# A helical minibinder on an archaeal Holliday junction resolvase

The binder covered a patch of β-strands and adjoining loops on an archaeal Holliday junction resolvase, where aromatic and aliphatic side chains lay among polar ones. It was a minibinder of 64 residues that met this surface with two helices. Structures and binding outcomes alike were computed, and none was measured.

Target sequence: MNSRQRGRTTEKKAERELIADGWTVYLVPPSKQWQRSQDIFNIFDLFTVRRGKFRLVQIKTNNLPNLQPFKEFWQENICPNLSVEVWIFYTKGKSKKYKGWRKIVI

Starting binder: DEEEERELEEKVEAMIRMALRMFAIVSRLMRRASGRDREKLERIFRQIEELAEELERELRELRA

Each trial made a single substitution in the incumbent, the best design up to that point, and was judged against it.

## Trial 1: position 18

The substitution was M to Q at position 18, in the binder's first helix, where methionine lay against target F54, N77, C79 and L82. The variant was predicted to bind worse and was dropped. It could not be placed reliably on the target, perhaps because a polar amide suited these largely nonpolar surroundings poorly.

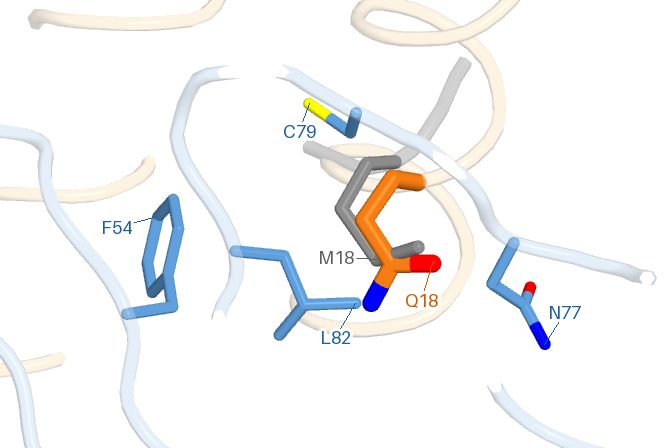
M to Q at position 18 beside target F54, N77, C79 and L82, with the old side chain gray, the new one orange and target residues blue. In every panel, a dashed line is a polar contact in that particular model; the text counts only contacts that most of the models share.

## Trial 2: position 51

In the second helix, L to V at position 51 shortened a side chain that touched target G52 and F54. Predicted affinity was about the same, and the incumbent stayed. Valine reached only G52, suggesting that the contact with F54 from here mattered little.

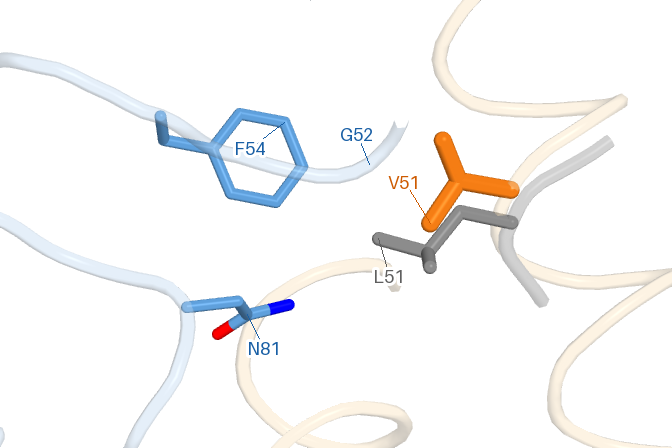
L to V at position 51, with target G52, F54 and N81.

## Trial 3: position 22

The first helix received M to L at position 22, where methionine rested on target F54 and L56. This was expected to reduce affinity and was not kept. No dependable binding arrangement emerged. Both residues are hydrophobic, so the site may have needed methionine's flexible, unbranched shape.

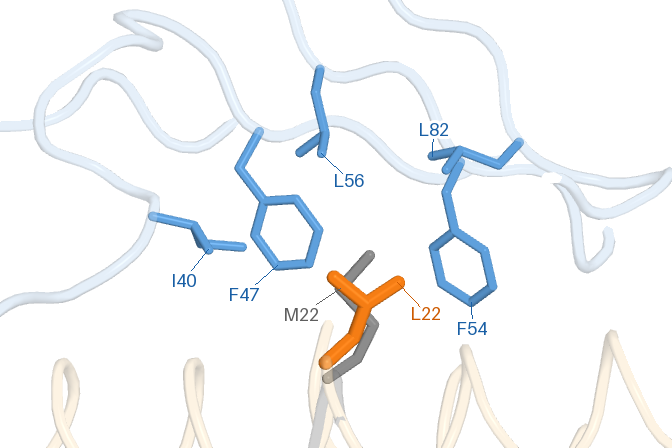
M to L at position 22, with target I40, F47, F54, L56 and L82.

## Trial 4: position 51

L to F at position 51 put an aromatic ring in place of the leucine touching target G52 and F54. Expected affinity was essentially unchanged, so leucine remained. The ring met only G52, and its extra bulk did not engage F54.

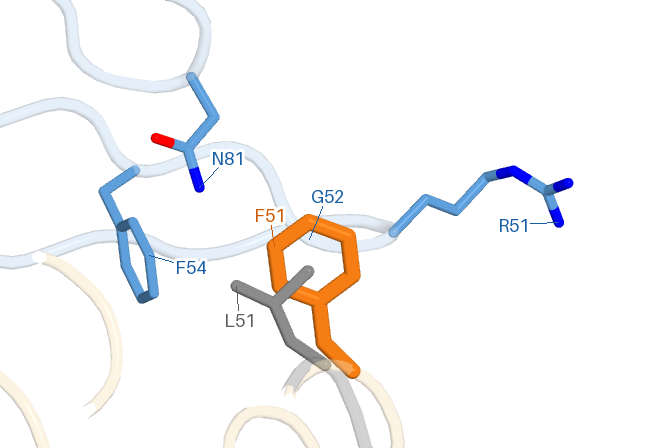
L to F at position 51, with target R51, G52, F54 and N81.

## Trial 5: position 51

L to R at position 51 brought a positive charge to the same site beside target G52 and F54. The variant was predicted to bind about as well as the incumbent, which stayed. Arginine kept only G52, while binder M18 gained contact with target N81, and binder V26 with target F47. Such tolerance suggested a partly exposed position at the interface rim.

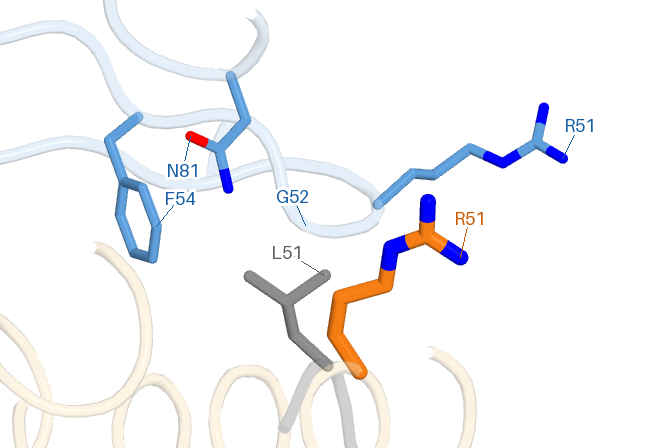
L to R at position 51, with target R51, G52, F54 and N81.

## Trial 6: position 47

Q to E at position 47, in the second helix, replaced a glutamine that hydrogen-bonded to target T24 and lay against V49. The substitution was expected to enhance affinity, and the variant became the incumbent.

Glutamate preserved both interactions. Elsewhere, binder V26 came against target F47, and binder R28 lost its salt bridge to target D39. The carboxylate may have accepted a stronger hydrogen bond, or suited the positive charge of nearby target R50 and R51, although it formed no salt bridge with them.

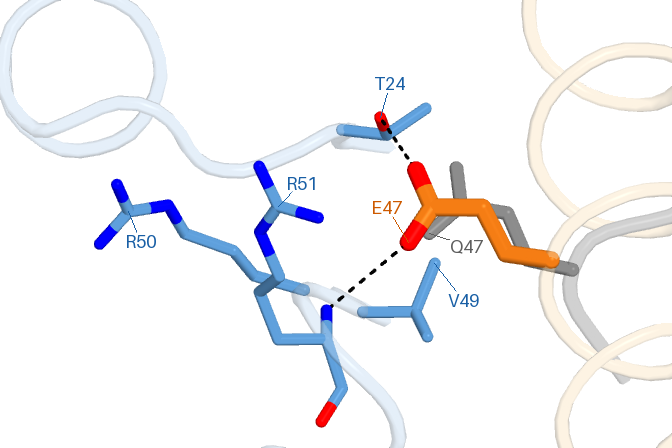
Q to E at position 47, with target T24, V49, R50 and R51.

## Trial 7: position 21

The next substitution was R to K at position 21, in the first helix. In the incumbent, this arginine touched target F41 and hydrogen-bonded to N77. The lysine variant was predicted to bind better and was carried forward. It held the bond to N77 but left F41, and binder M15 lost a contact with target C79. These losses did not explain the gain, though the smaller charged group may have fitted more easily.

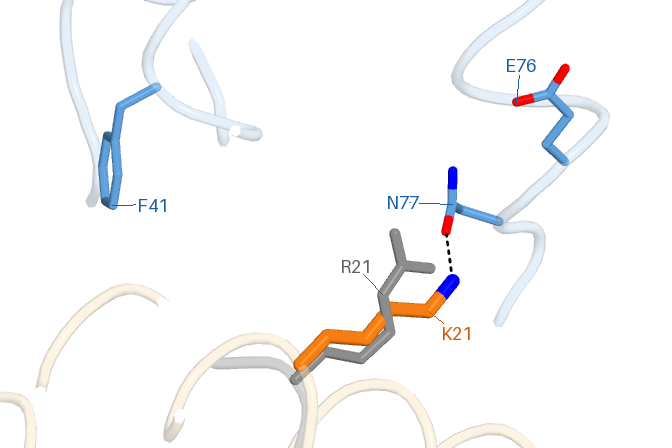
R to K at position 21, with target F41, E76 and N77.

## Trial 8: position 11

K to R at position 11 exchanged basic residues in the first helix, where lysine leaned on target P80. Affinity was expected to fall, and lysine was retained. Arginine still touched P80, and binder M15 regained target C79, so the contacts offered no clear cause.

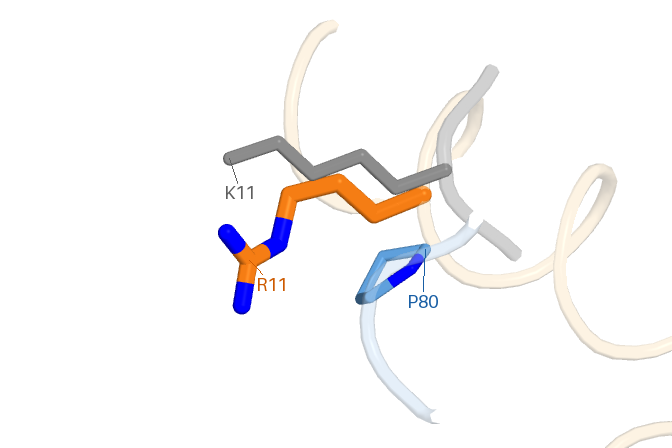
K to R at position 11, with target P80.

## Trial 9: position 51

L to Y at position 51 placed a phenol where leucine met target G52 and F54. This variant was predicted to bind worse and was set aside. Tyrosine touched only G52, but so had the tolerated valine, phenylalanine and arginine. Its hydroxyl or the intervening changes to the incumbent may have mattered; the contacts could not say.

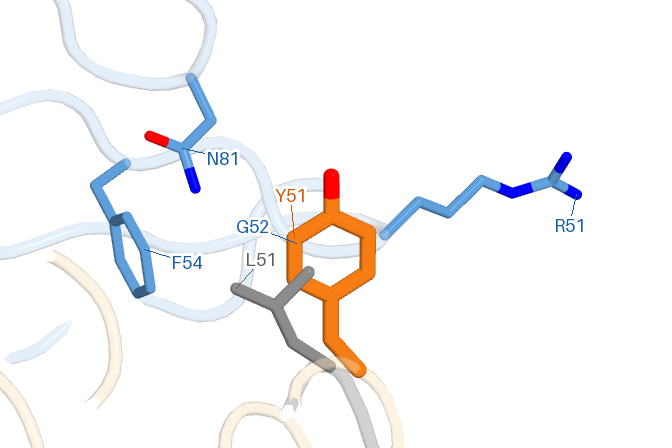
L to Y at position 51, with target R51, G52, F54 and N81.

## Trial 10: position 26

V to Y at position 26 enlarged a first-helix residue that sat against target F47. The substitution was expected to reduce affinity greatly and was rejected. The new tyrosine found no stable contact with the target. Binder D37 also lost target Y26, while binder M15 picked up target C79. The ring was probably too large for the space valine had occupied.

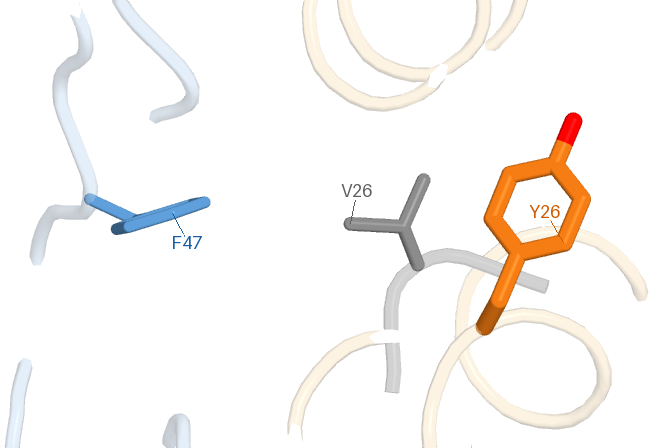
V to Y at position 26, with target F47.

## Trial 11: position 29

Further along that helix, L to K at position 29 replaced a leucine resting on target Y26. The variant was predicted to bind far worse, and the incumbent stood. Lysine touched target F47 as well as Y26, but holding a charge among aromatic rings, partly away from water, probably cost more than the added contact returned.

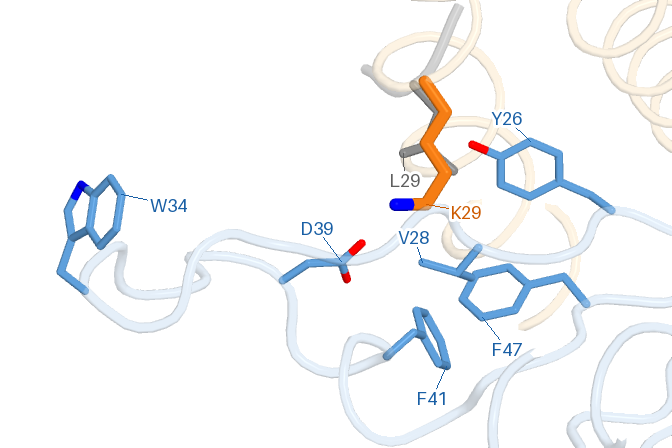
L to K at position 29, with target Y26, V28, W34, D39, F41 and F47.

## Trial 12: position 47

E to Y at position 47 removed the glutamate that bonded to target T24 and touched V49. A large drop in affinity was expected, so glutamate stayed. The complex could no longer be modelled with confidence. A bulky ring was probably unable to reproduce the hydrogen-bond geometry that glutamine and glutamate shared.

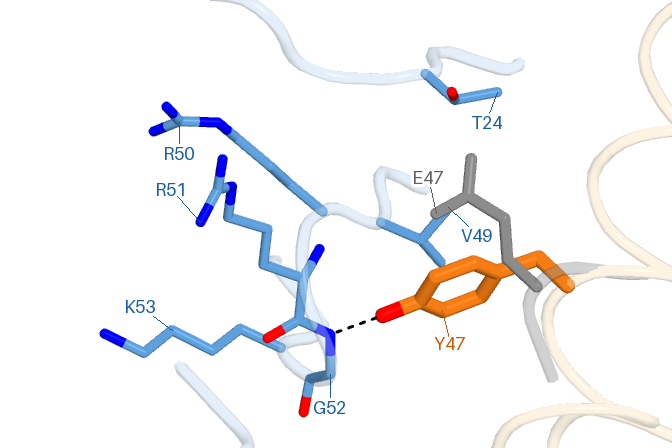
E to Y at position 47, with target T24, V49, R50, R51, G52 and K53.

## Trial 13: position 41

In the second helix, L to Y at position 41 altered another leucine lying against target Y26. This design was predicted to bind much worse and was discarded. Its position on the target was uncertain. Aromatic rings can pair favorably, but there may have been too little room for that here.

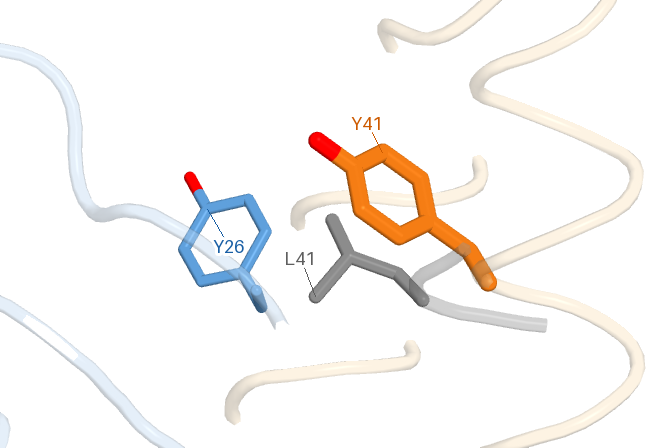
L to Y at position 41, with target Y26.

## Trial 14: position 47

E to P at position 47 put proline in place of the glutamate engaging target T24 and V49. It was expected to reduce affinity sharply and was not adopted.

Proline kept V49 but made no hydrogen bond to T24. The binder shifted, bringing its A19 against target F54 and breaking the salt bridge from its K40 to target E15. Proline also lacks a backbone NH and may have distorted the helix.

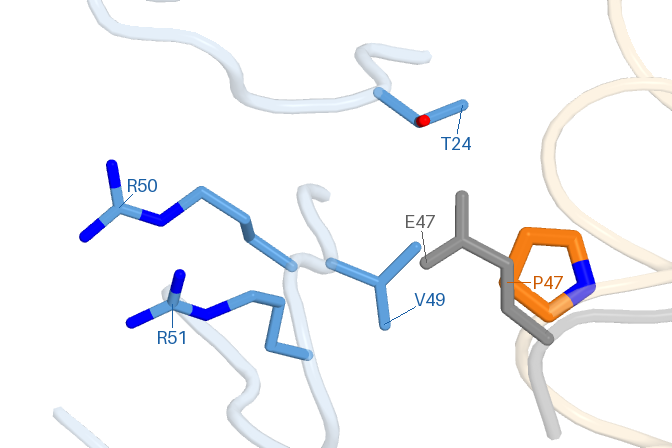
E to P at position 47, with target T24, V49, R50 and R51.

## Trial 15: position 25

I to E at position 25 introduced a charge into the first helix, where isoleucine contacted target I40 and F41. The variant was predicted to bind far better and became the incumbent.

Glutamate still lay against both residues and added a hydrogen bond to the backbone of F41. Binder R28 now bonded to the backbone of target D39 and binder R43 touched target T24, while binder M18 lost target F54. Glutamate's methylene groups apparently preserved the nonpolar contact while its carboxylate satisfied an exposed backbone NH in the loop.

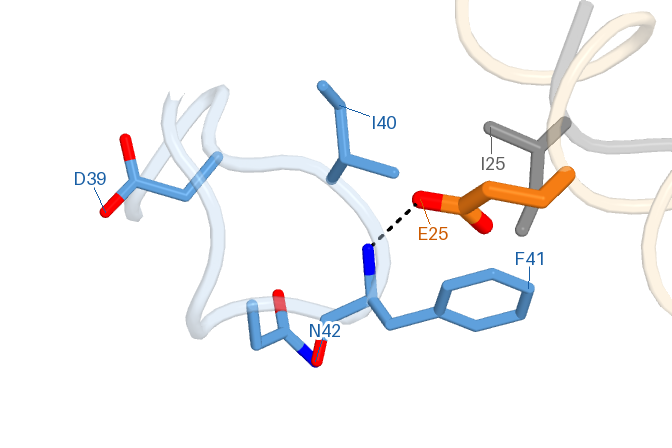
I to E at position 25, with target D39, I40, F41 and N42.

## Trial 16: position 15

M to K at position 15 replaced a first-helix methionine that lay across target P80 and N81. Expected affinity declined, and methionine was kept. The binder took up a different pose, in which lysine had no lasting target contact. The charged side chain may have preferred water to the proline-containing loop.

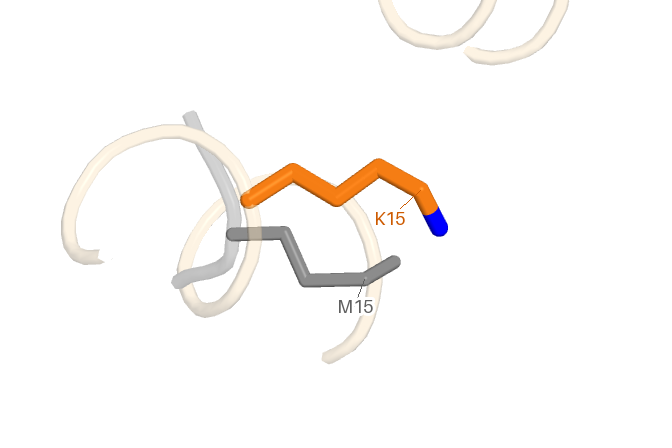
M to K at position 15, with the old binder laid onto the new pose and no target residue close enough to draw.

## Trial 17: position 19

A to S at position 19 added a hydroxyl to a first-helix residue with no consistent target contact. Predicted binding was much the same, and the incumbent remained. Serine likewise stayed clear of the target, which probably explained the indifference.

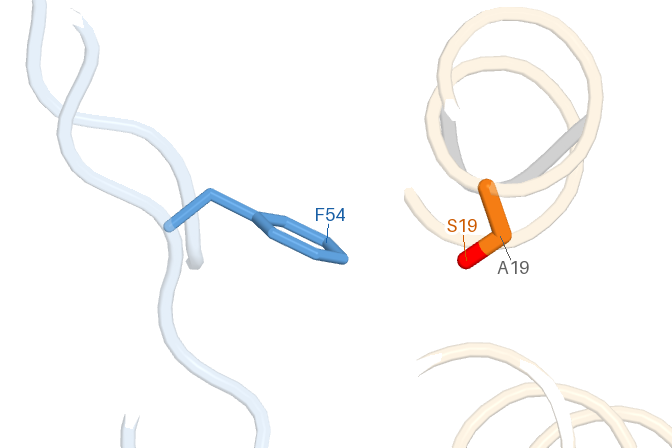
A to S at position 19, with target F54.

## Trial 18: position 44

I to Q at position 44 changed a second-helix residue nestled against target T24, F47 and V49. The variant was predicted to bind worse and was not taken forward.

Glutamine retained those neighbors and hydrogen-bonded to the backbone of T24. Binder M18 gained target F41 and F54, and binder L41 gained target F47, while binder R43 lost target T24. The new bond probably could not repay the burial of an amide where a branched hydrocarbon had fitted.

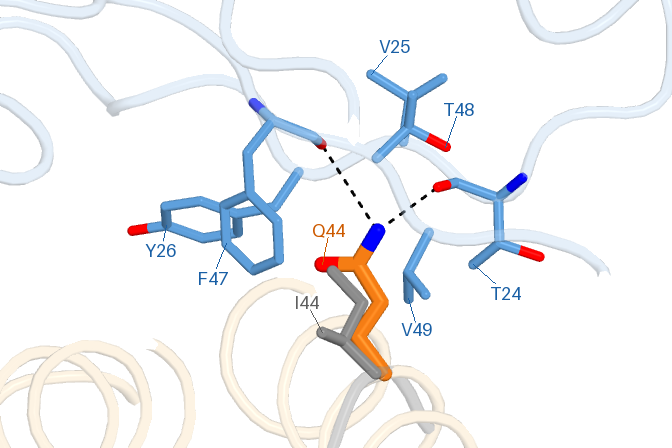
I to Q at position 44, with target T24, V25, Y26, F47, T48 and V49.

## Trial 19: position 11

K to R at position 11, where lysine still touched target P80, was tried again, now with binder E25 present. This time predicted affinity was about level, and the incumbent stayed. Arginine again contacted P80. The contacts did not explain the difference from trial 8, but arginine helped in neither setting.

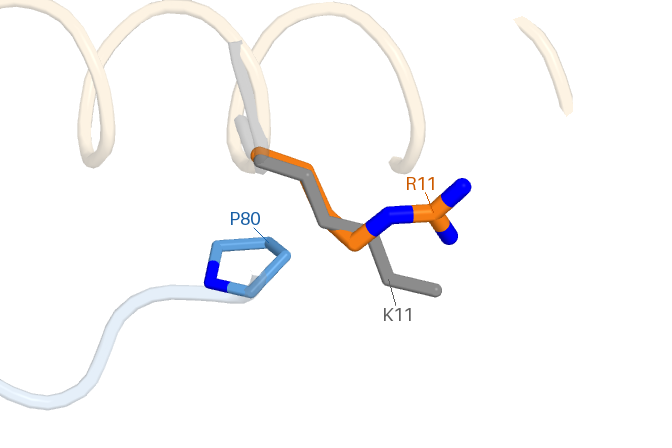
K to R at position 11, with target P80.

## What this target wants from a binder

The best design combined Q to E at position 47, R to K at position 21 and I to E at position 25. It had a confidently modelled interface and was predicted to bind far better than the starting binder.

Final binder: DEEEERELEEKVEAMIRMALKMFAEVSRLMRRASGRDREKLERIFREIEELAEELERELRELRA

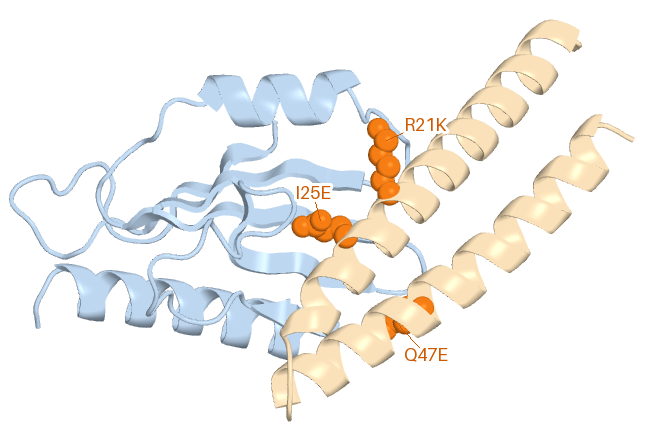
The final complex, with the target pale blue, the binder pale orange and side chains that differ from the start as orange spheres.

The predictions favored closely fitting nonpolar side chains over the target's hydrophobic patch. Binder M22 lay on target F41, F47, F54 and L56, and binder M15 and M18 covered the region from target N77 to L82. Binder V26 and I44 met target F47, while binder L29 and L41 met target Y26.

Around these, the predictions favored well-placed polar groups: above all glutamate at binder position 25 for the backbone of target F41, along with glutamate at 47 for target T24 and lysine at 21 for target N77. Binder position 19 tolerated serine, and position 51 tolerated several side chains but gained from none.

They disfavored tyrosine at binder positions 26, 41, 47 and 51, lysine at 15 and 29, glutamine at 18 and 44, leucine at 22 and proline at 47. Extra contacts alone did not ensure better predicted binding, as the lysine at 29 and the glutamine at 44 showed.